Mutating a nanobody against TonB

The target is protein TonB from Enterobacteriaceae: MMKISRAFLFAGCCLISACTSQMKGVAPEQLVSTPPVYPYYALANHLDGEVKIRFDVGANGKVEKMWILTSEPQHLFDDAVISAVAKWRFESNKPYKGMTKTIRFKLNNAG

The starting nanobody, numbered sequentially along its chain like the target: DVQLVESGGGLVQPGGSLRLSCAASESILSIPRLAWYRQGPGEQRELVAVILASGLEFYADSVKGRFTISRDNAKNMVYLLMSNLRPEDTAVYYCNRGRDSPWGQGTQVTVSS

Here is the predicted structure of the unmutated complex.
């Protein structure tokens, strides 16, 4: 694995530097994408929302670590997203760090 | 019901490290979710990190890259390793299964020069 510092990127050094080191493996395909369960408080109060996450997929095809990047309304949907992500499955043997996904919670006739 | 007891808090300088411990009264293998929360002065209790039985770890963005949750199933322990501590990490830290479970006494972390 080759690390390339910025000091080595000299204006216009053609090929090798621009697309440089890939710090990630090949991205796995998602095999199971369990949707989150709408939280009761949000359902009862007709609240929509959106949660953007960052997560790491392990070699066993499961999510190992996750972070919430944005959550609107704050905190309301977080536990539902965590529970759903725990059930997601990806291709095995393709660990991959730093995937992102946006999960939208929208009720029918939310208007 | 499982009893959860927090320990390991203390006074630490900014940039320092501390490891909190959460001792369970029985096997944590069957507990689906264990979490650390914190409550700063005059603030609401906030979720800091979660570890699920599946192995999934979740972290609040405010502690990303600085805190690590872990479990030791043989010792029935959950840990929170805190590094590069900041004054805003000052809080009482609680180990719990969820907001609907009874809260323990917590353990005080104070980050101050």
């Amino acid at each position: 694995m080759m690390k390339i510092s910025r000091a080595f990127l000299f204006a216009g050094c053609c090929l090798i530097s621009a697309c440089t080191s890939q710090m990630k493996g090949v991205a796995p395909e998602q095999l199971v994408s369990t949707p989150p369960v709408y939280p009761y408080y949000a359902l009862a109060n007709h609240l929509d929302g959106e949660v953007k996450i960052r997560f790491d997929v392990g070699a066993n095809g499961k999510v190992e670590k996750m972070w919430i990047l944005t959550s609107e309304p704050q905190h309301l949907f977080d536990d539902a997203v965590i529970s759903a992500v725990a059930k997601w499955r990806f291709e095995s043997n393709k660990p991959y760090k730093g995937m992102t996904k946006t999960i939208r919670f929208k009720l029918n006739n939310a208007g | 019901d499982v009893q959860l007891v927090e320990s390991g808090g203390g006074l630490v300088q900014p940039g320092g490290s501390l490891r909190l411990s959460c001792a369970a009264s029985e096997s944590i293998l069957s507990i689906p979710r264990l979490a650390w929360y914190r409550q700063g002065p005059g603030e609401q209790r906030e979720l800091v990190a979660v570890i699920l039985a599946s192995g999934l770890e979740f972290y609040a963005d405010s502690v990303k890259g600085r805190f690590t949750i872990s479990r030791d199933n043989a010792k029935n322990m959950v840990y929170l390793l805190m590094s590069n501590l900041r004054p805003e990490d000052t809080a009482v830290y609680y180990c719990n299964r969820g907001r609907d479970s009874p809260w323990g006494q917590g353990t005080q972390v104070t980050v101050s020069s």

All structures and outcomes here are computed rather than measured, so read every effect on binding as a prediction.

1. Suppose the binder carried Leu56Ser, in CDR2. Would it be a poorer binder of TonB? Result: No, a better one is predicted. Leu56 packs against the target's Val63, Lys65, Met66, Val85 and Ala86, whereas serine hydrogen-bonds to the Val63 backbone and touches Glu64. The pose shifts, and binder Glu46 gains a hydrogen bond to target His75, so the benefit may come from repositioning as much as from serine itself. This design becomes the parent, the best so far and the base for new mutations.

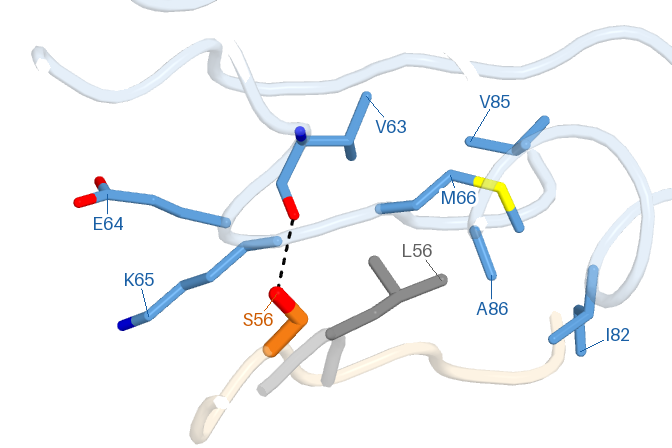
Leu56Ser near target Val63, Glu64 and Met66, with the old side chain gray, the new one orange and target residues blue. In every panel, a dashed line is a polar contact in that particular model; the text counts only contacts that most of the models share.

2. Does Val50Leu + Leu52Lys + Glu57Tyr, all in CDR2, sacrifice binding strength? Result: Yes, predicted strength falls sharply. In the parent, Val50 and Leu52 rest on the target helix at Ile82 and Ala86, while Glu57 forms a salt bridge with target Lys65. The variant has no reliable pose. A charge beside nonpolar residues and a lost salt bridge are plausible costs, but they cannot be separated.

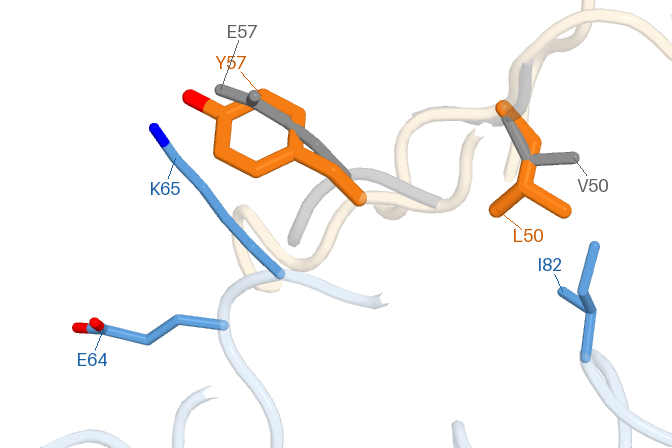
Glu57Tyr and Val50Leu, with the variant laid onto the parent's pose, near target Glu64, Lys65 and Ile82.

3. Could you check whether Arg33Leu + Ala53Asn + Phe58Val gives TonB a stronger partner than the parent? Result: No, a much weaker one is predicted. The parent's Arg33, in CDR1, pairs with target Asp79. In CDR2, Phe58 covers the target's Met66, Ile82, Val85 and Ala86, and Ala53 makes no lasting contact. The variant cannot be placed with confidence, and no single mutation can be blamed.

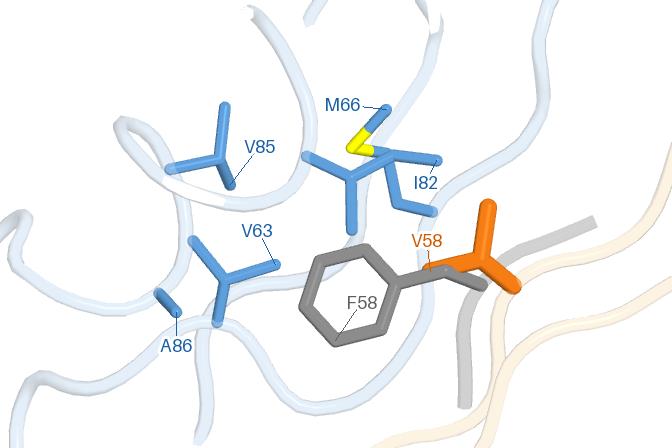
Phe58Val beside target Met66, Ile82, Val85 and Ala86.

4. Is Leu52Phe likely to hurt the interaction? Result: Yes, it likely hurts a great deal. Leucine touches target Ala86, and the larger ring reaches Ile82 as well. However, the binder loses the Glu46 hydrogen bond to His75 and the Glu57 salt bridge to Lys65. In this parent, the extra packing seems not to repay those losses.

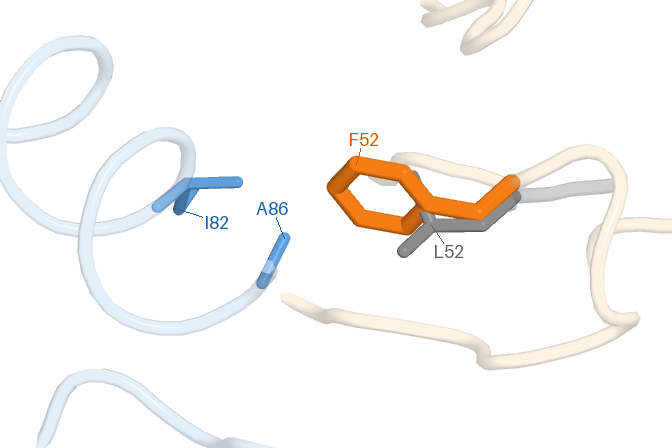
Leu52Phe beside target Ile82 and Ala86.

5. Compared with the parent, does the Leu52Phe + Ser56Leu + Phe58Val version have improved binding? Result: Yes, predicted binding improves greatly. Phe52 again covers target Ile82 and Ala86, and the restored Leu56 trades serine's hydrogen bond for packing on Val63, Glu64, Lys65 and Ala86. Val58 keeps Met66 and Ile82 but gives up Val85 and Ala86. The binder's contact with His75 disappears. Since Phe52 alone fares badly, its value evidently depends on its neighbors, and a smaller residue 58 may leave it room. All three mutations enter the new parent.

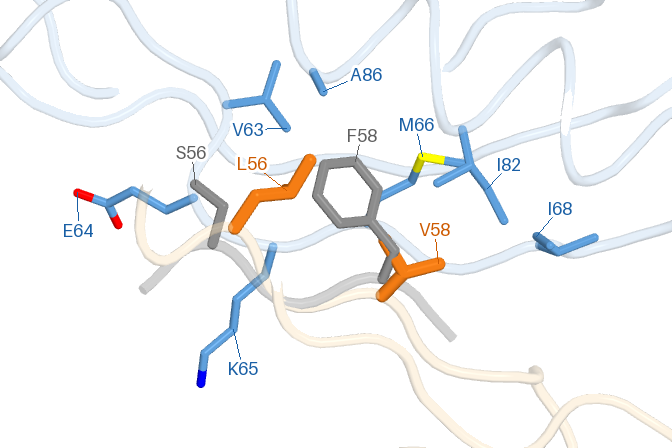
Phe58Val and Ser56Leu near target Val63, Lys65, Met66 and Ile82.

6. Suppose Arg33Gly were present. Would the nanobody become a poorer binder? Result: Yes, a poorer one is predicted. Arginine's positive tip forms a salt bridge with Asp79 on the target helix, and glycine has no side chain to replace it. As the only mutation here, it suggests that this charge pair is worth keeping.

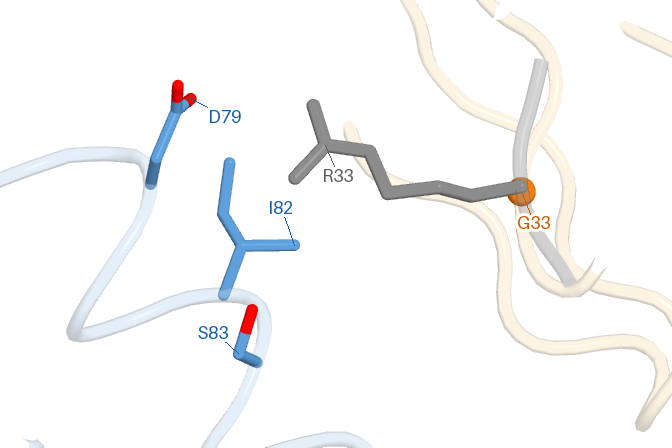
Arg33Gly near target Asp79, Ile82 and Ser83.

7. Does Val58Phe sacrifice binding strength? Result: Yes, the predicted sacrifice is large. Valine packs on target Met66 and Ile82, while the ring lies on Ile68 and Ile82. Next door, binder Tyr59 loses its backbone hydrogen bonds to Met66 and Ile68 and its packing on Trp67. In this setting, the extra bulk probably pries CDR2 away from the target strand it pairs with.

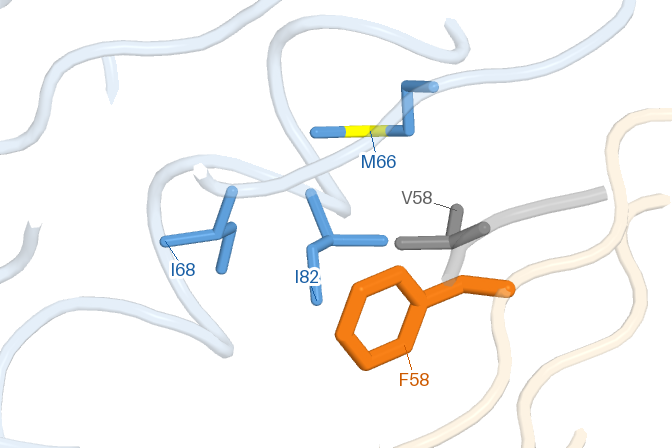
Val58Phe among target Met66, Ile68 and Ile82.

8. Does Tyr59Ile, in CDR2, give TonB a stronger partner than the parent? Result: No, a far weaker one is predicted. Tyrosine packs on target Trp67 while its backbone bonds to Met66 and Ile68. Isoleucine keeps only the Met66 bond, the pose shifts, and binder Asp61 also loses its backbone bond to Ile68. An aromatic ring against Trp67 may help hold this end of the pairing in place.

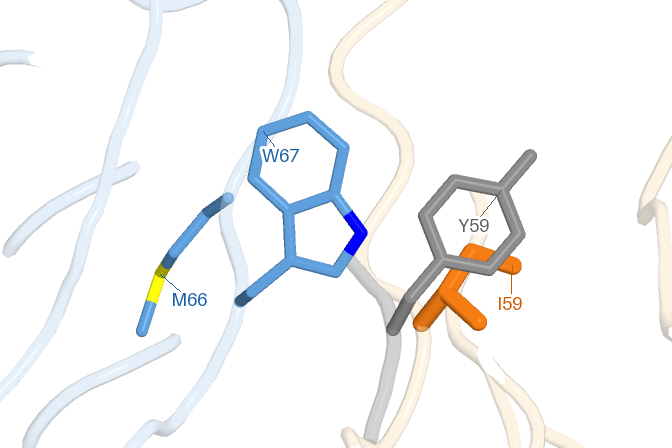
Tyr59Ile beside target Met66 and Trp67.

9. Could you tell me whether Arg33Tyr + Phe52Ala + Glu57Thr is likely to hurt the interaction? Result: Yes, it likely hurts badly. Tyr33 offers target Asp79 a hydrogen bond in place of a salt bridge. Ala52 leaves Ile82 and only grazes Ala86. Thr57 keeps the backbone pairing and adds a bond to the Glu64 backbone, but no longer packs on Lys65. Binder Asp61 also lets go of Ile68. The new polar contacts apparently cannot offset the combined losses.

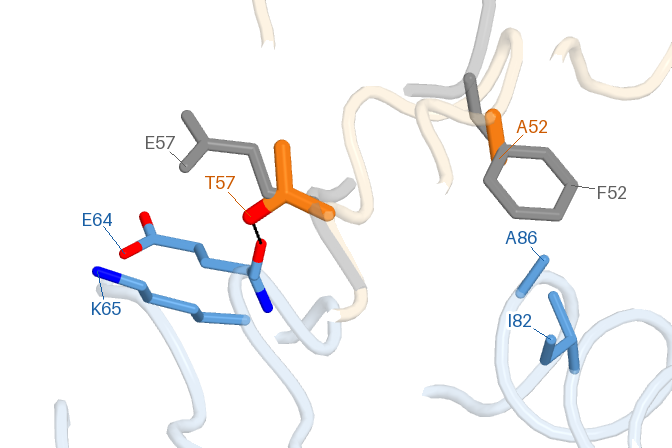
Glu57Thr and Phe52Ala near target Glu64, Lys65, Ile82 and Ala86.

10. Next to the parent, does the Arg33Lys + Glu57Lys + Tyr59Phe version bind better? Result: No, predicted binding declines. Lys33 keeps the positive charge yet fails to hold target Asp79. Lys57 retains its backbone bonds but stops packing on Lys65, whose charge it now shares. Phe59 preserves tyrosine's backbone bonds and Trp67 contact, and also touches Lys65. The lysines look the likelier culprits, though neither is tested alone.

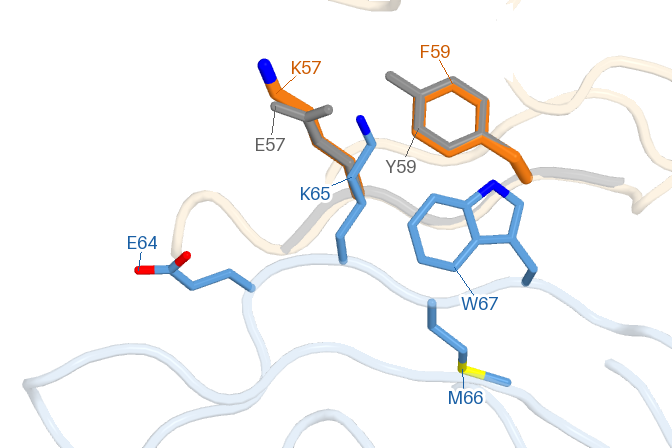
Tyr59Phe and Glu57Lys along target Glu64, Lys65, Met66 and Trp67.

11. Suppose the binder carried Leu29Ala + Arg33Pro + Val58Ile. Would it be a poorer binder? Result: Yes, a much poorer one is predicted. Position 29, in CDR1, has no steady contact either way, and Ile58 touches target Met66 and Ile82 just as valine does. Pro33 gives up the Asp79 salt bridge and may distort the binder's backbone. The contacts alone do not explain why the drop is so large.

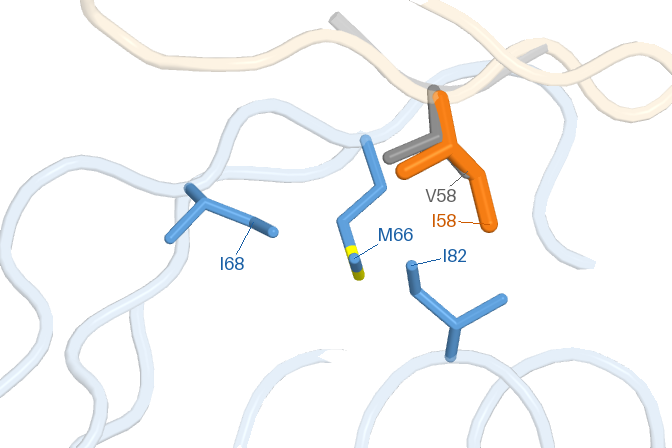
Val58Ile among target Met66, Ile68 and Ile82.

12. Does Arg99Asn, in CDR3, sacrifice binding strength? Result: No, predicted strength is about the same. Arg99 forms a salt bridge with target Asp79, and asparagine makes no stable contact. That bridge seems dispensable, perhaps because binder Arg33 already pairs with the same aspartate. The parent keeps Arg99.

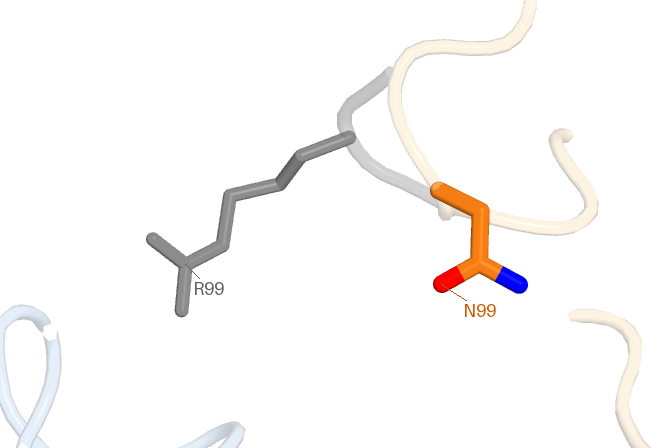
Arg99Asn, with the old binder laid onto the new pose and no target residue close enough to be drawn.

13. Could you check whether Leu56Phe gives TonB a stronger partner? Result: Yes, a stronger one is predicted. Phenylalanine keeps leucine's contacts with target Val63, Glu64, Lys65 and Ala86, and extends to Met66 and Val85. In this pose, the ring seems to fill the largely nonpolar space between strand and helix more completely. Phe56 is carried into the new parent.

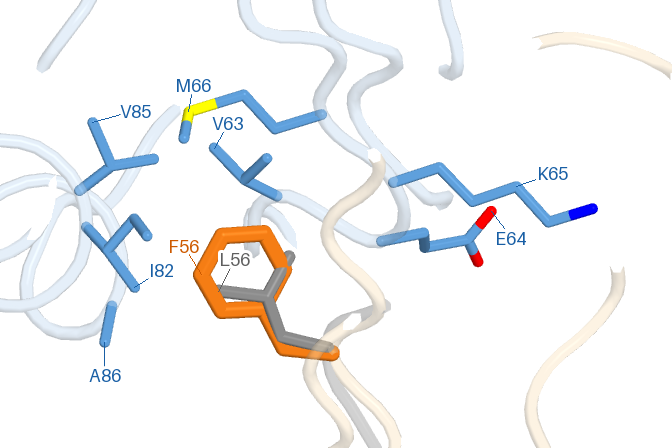
Leu56Phe near target Val63, Met66, Val85 and Ala86.

14. Is Val58Met likely to hurt the interaction? Result: Yes, it likely hurts considerably. Methionine touches the same target residues as this parent's valine: Met66, Ile68 and Ile82. Yet binder Tyr59 and Asp61 both lose their backbone bonds to Ile68. As in round 7, a larger residue 58 appears to wedge the paired strands apart.

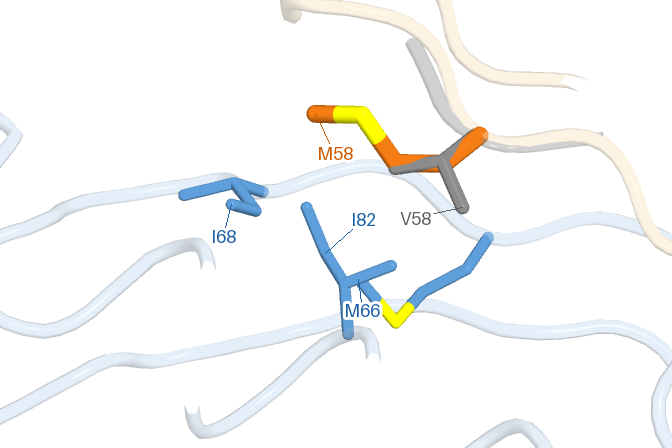
Val58Met among target Met66, Ile68 and Ile82.

15. Compared with the parent, does Pro32Leu + Phe56Leu + Ser101Gly improve binding? Result: No, predicted binding declines. Positions 32 in CDR1 and 101 in CDR3 make no lasting target contact before or after. Leu56 withdraws from target Met66 and Val85, and binder Val58 loses Ile68. Undoing round 13 could be enough to explain the outcome.

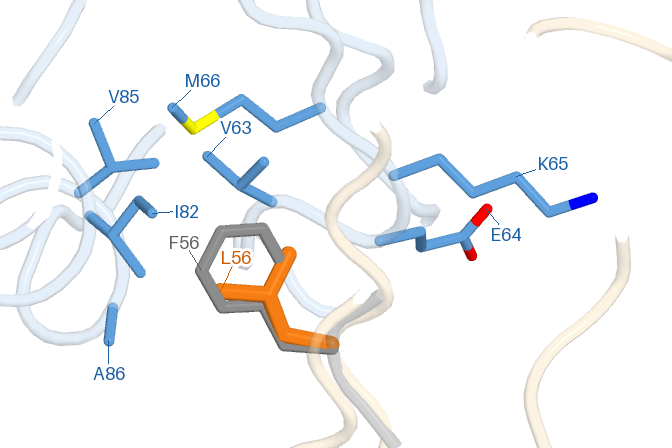
Phe56Leu near target Val63, Met66, Val85 and Ala86.

16. Suppose Tyr59Leu were present. Would the nanobody become a poorer binder? Result: Yes, a poorer one is predicted. Leucine still packs on target Trp67 and bonds to the Met66 backbone, but the backbone bond to Ile68 is gone. A salt bridge gained between binder Glu57 and target Lys65 does not make up for it. Both aliphatic replacements at 59 lose the Ile68 bond, while both aromatic residues keep it.

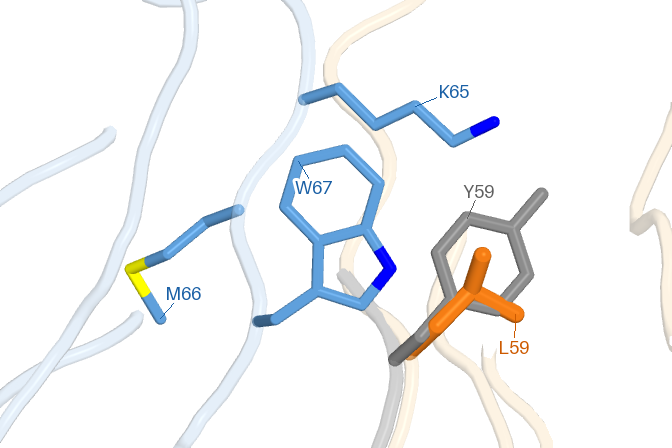
Tyr59Leu beside target Lys65, Met66 and Trp67.

17. Does Arg33Leu + Ala53Ser + Phe56Leu sacrifice binding strength? Result: Yes, predicted strength drops. Leu33 cannot pair with target Asp79, Leu56 no longer reaches Met66 or Val85, and position 53 has no steady contact as either residue. Rounds 6 and 13 suggest that both losses matter, though their shares here are unknown.

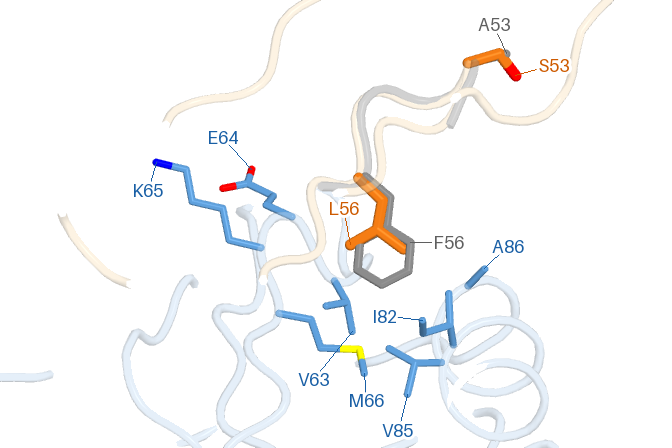
Phe56Leu and Ala53Ser, with target Val63, Met66, Val85 and Ala86 among the residues drawn.

The best design overall comes from round 13 and differs from the start by Leu52Phe + Leu56Phe + Phe58Val. It is predicted to bind far better than the start, and its interface is modeled with confidence.

Its sequence is: DVQLVESGGGLVQPGGSLRLSCAASESILSIPRLAWYRQGPGEQRELVAVIFASGFEVYADSVKGRFTISRDNAKNMVYLLMSNLRPEDTAVYYCNRGRDSPWGQGTQVTVSS

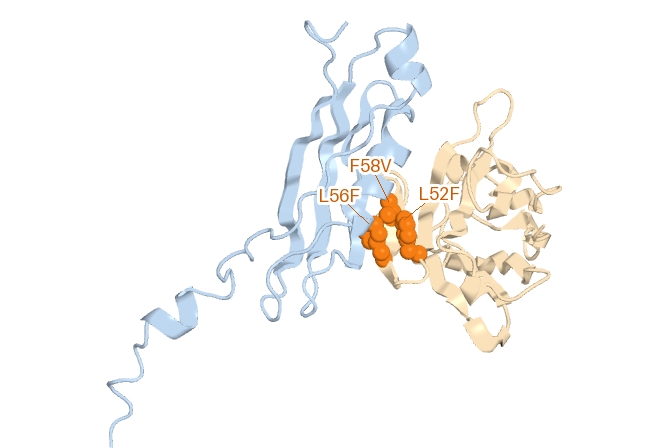
The whole final complex, with the target pale blue, the binder pale orange and the side chains that differ from the start as orange spheres.

Against TonB, the predictions favor a binder that pairs backbone to backbone with the target strand while packing on the neighboring helix. Binder Glu57, Tyr59 and Asp61 supply that pairing, to target Glu64, Met66 and Ile68. Position 59 does best with an aromatic ring against target Trp67, and position 33 with arginine facing Asp79, whereas the charge at binder position 99 seems optional.

The favored packing combines a small, branched valine at binder position 58, against target Met66, Ile68 and Ile82, with phenylalanines at 52, over Ile82 and Ala86, and at 56, between strand and helix. These choices depend on one another: alongside Leu52 and Phe58, serine is preferred to leucine at 56, and adding Phe52 alone to that serine design is harmful. Once this packing is in place, the predictions argue against enlarging residue 58, making 59 aliphatic or removing Arg33, and against added bulk that comes at the expense of the backbone pairing.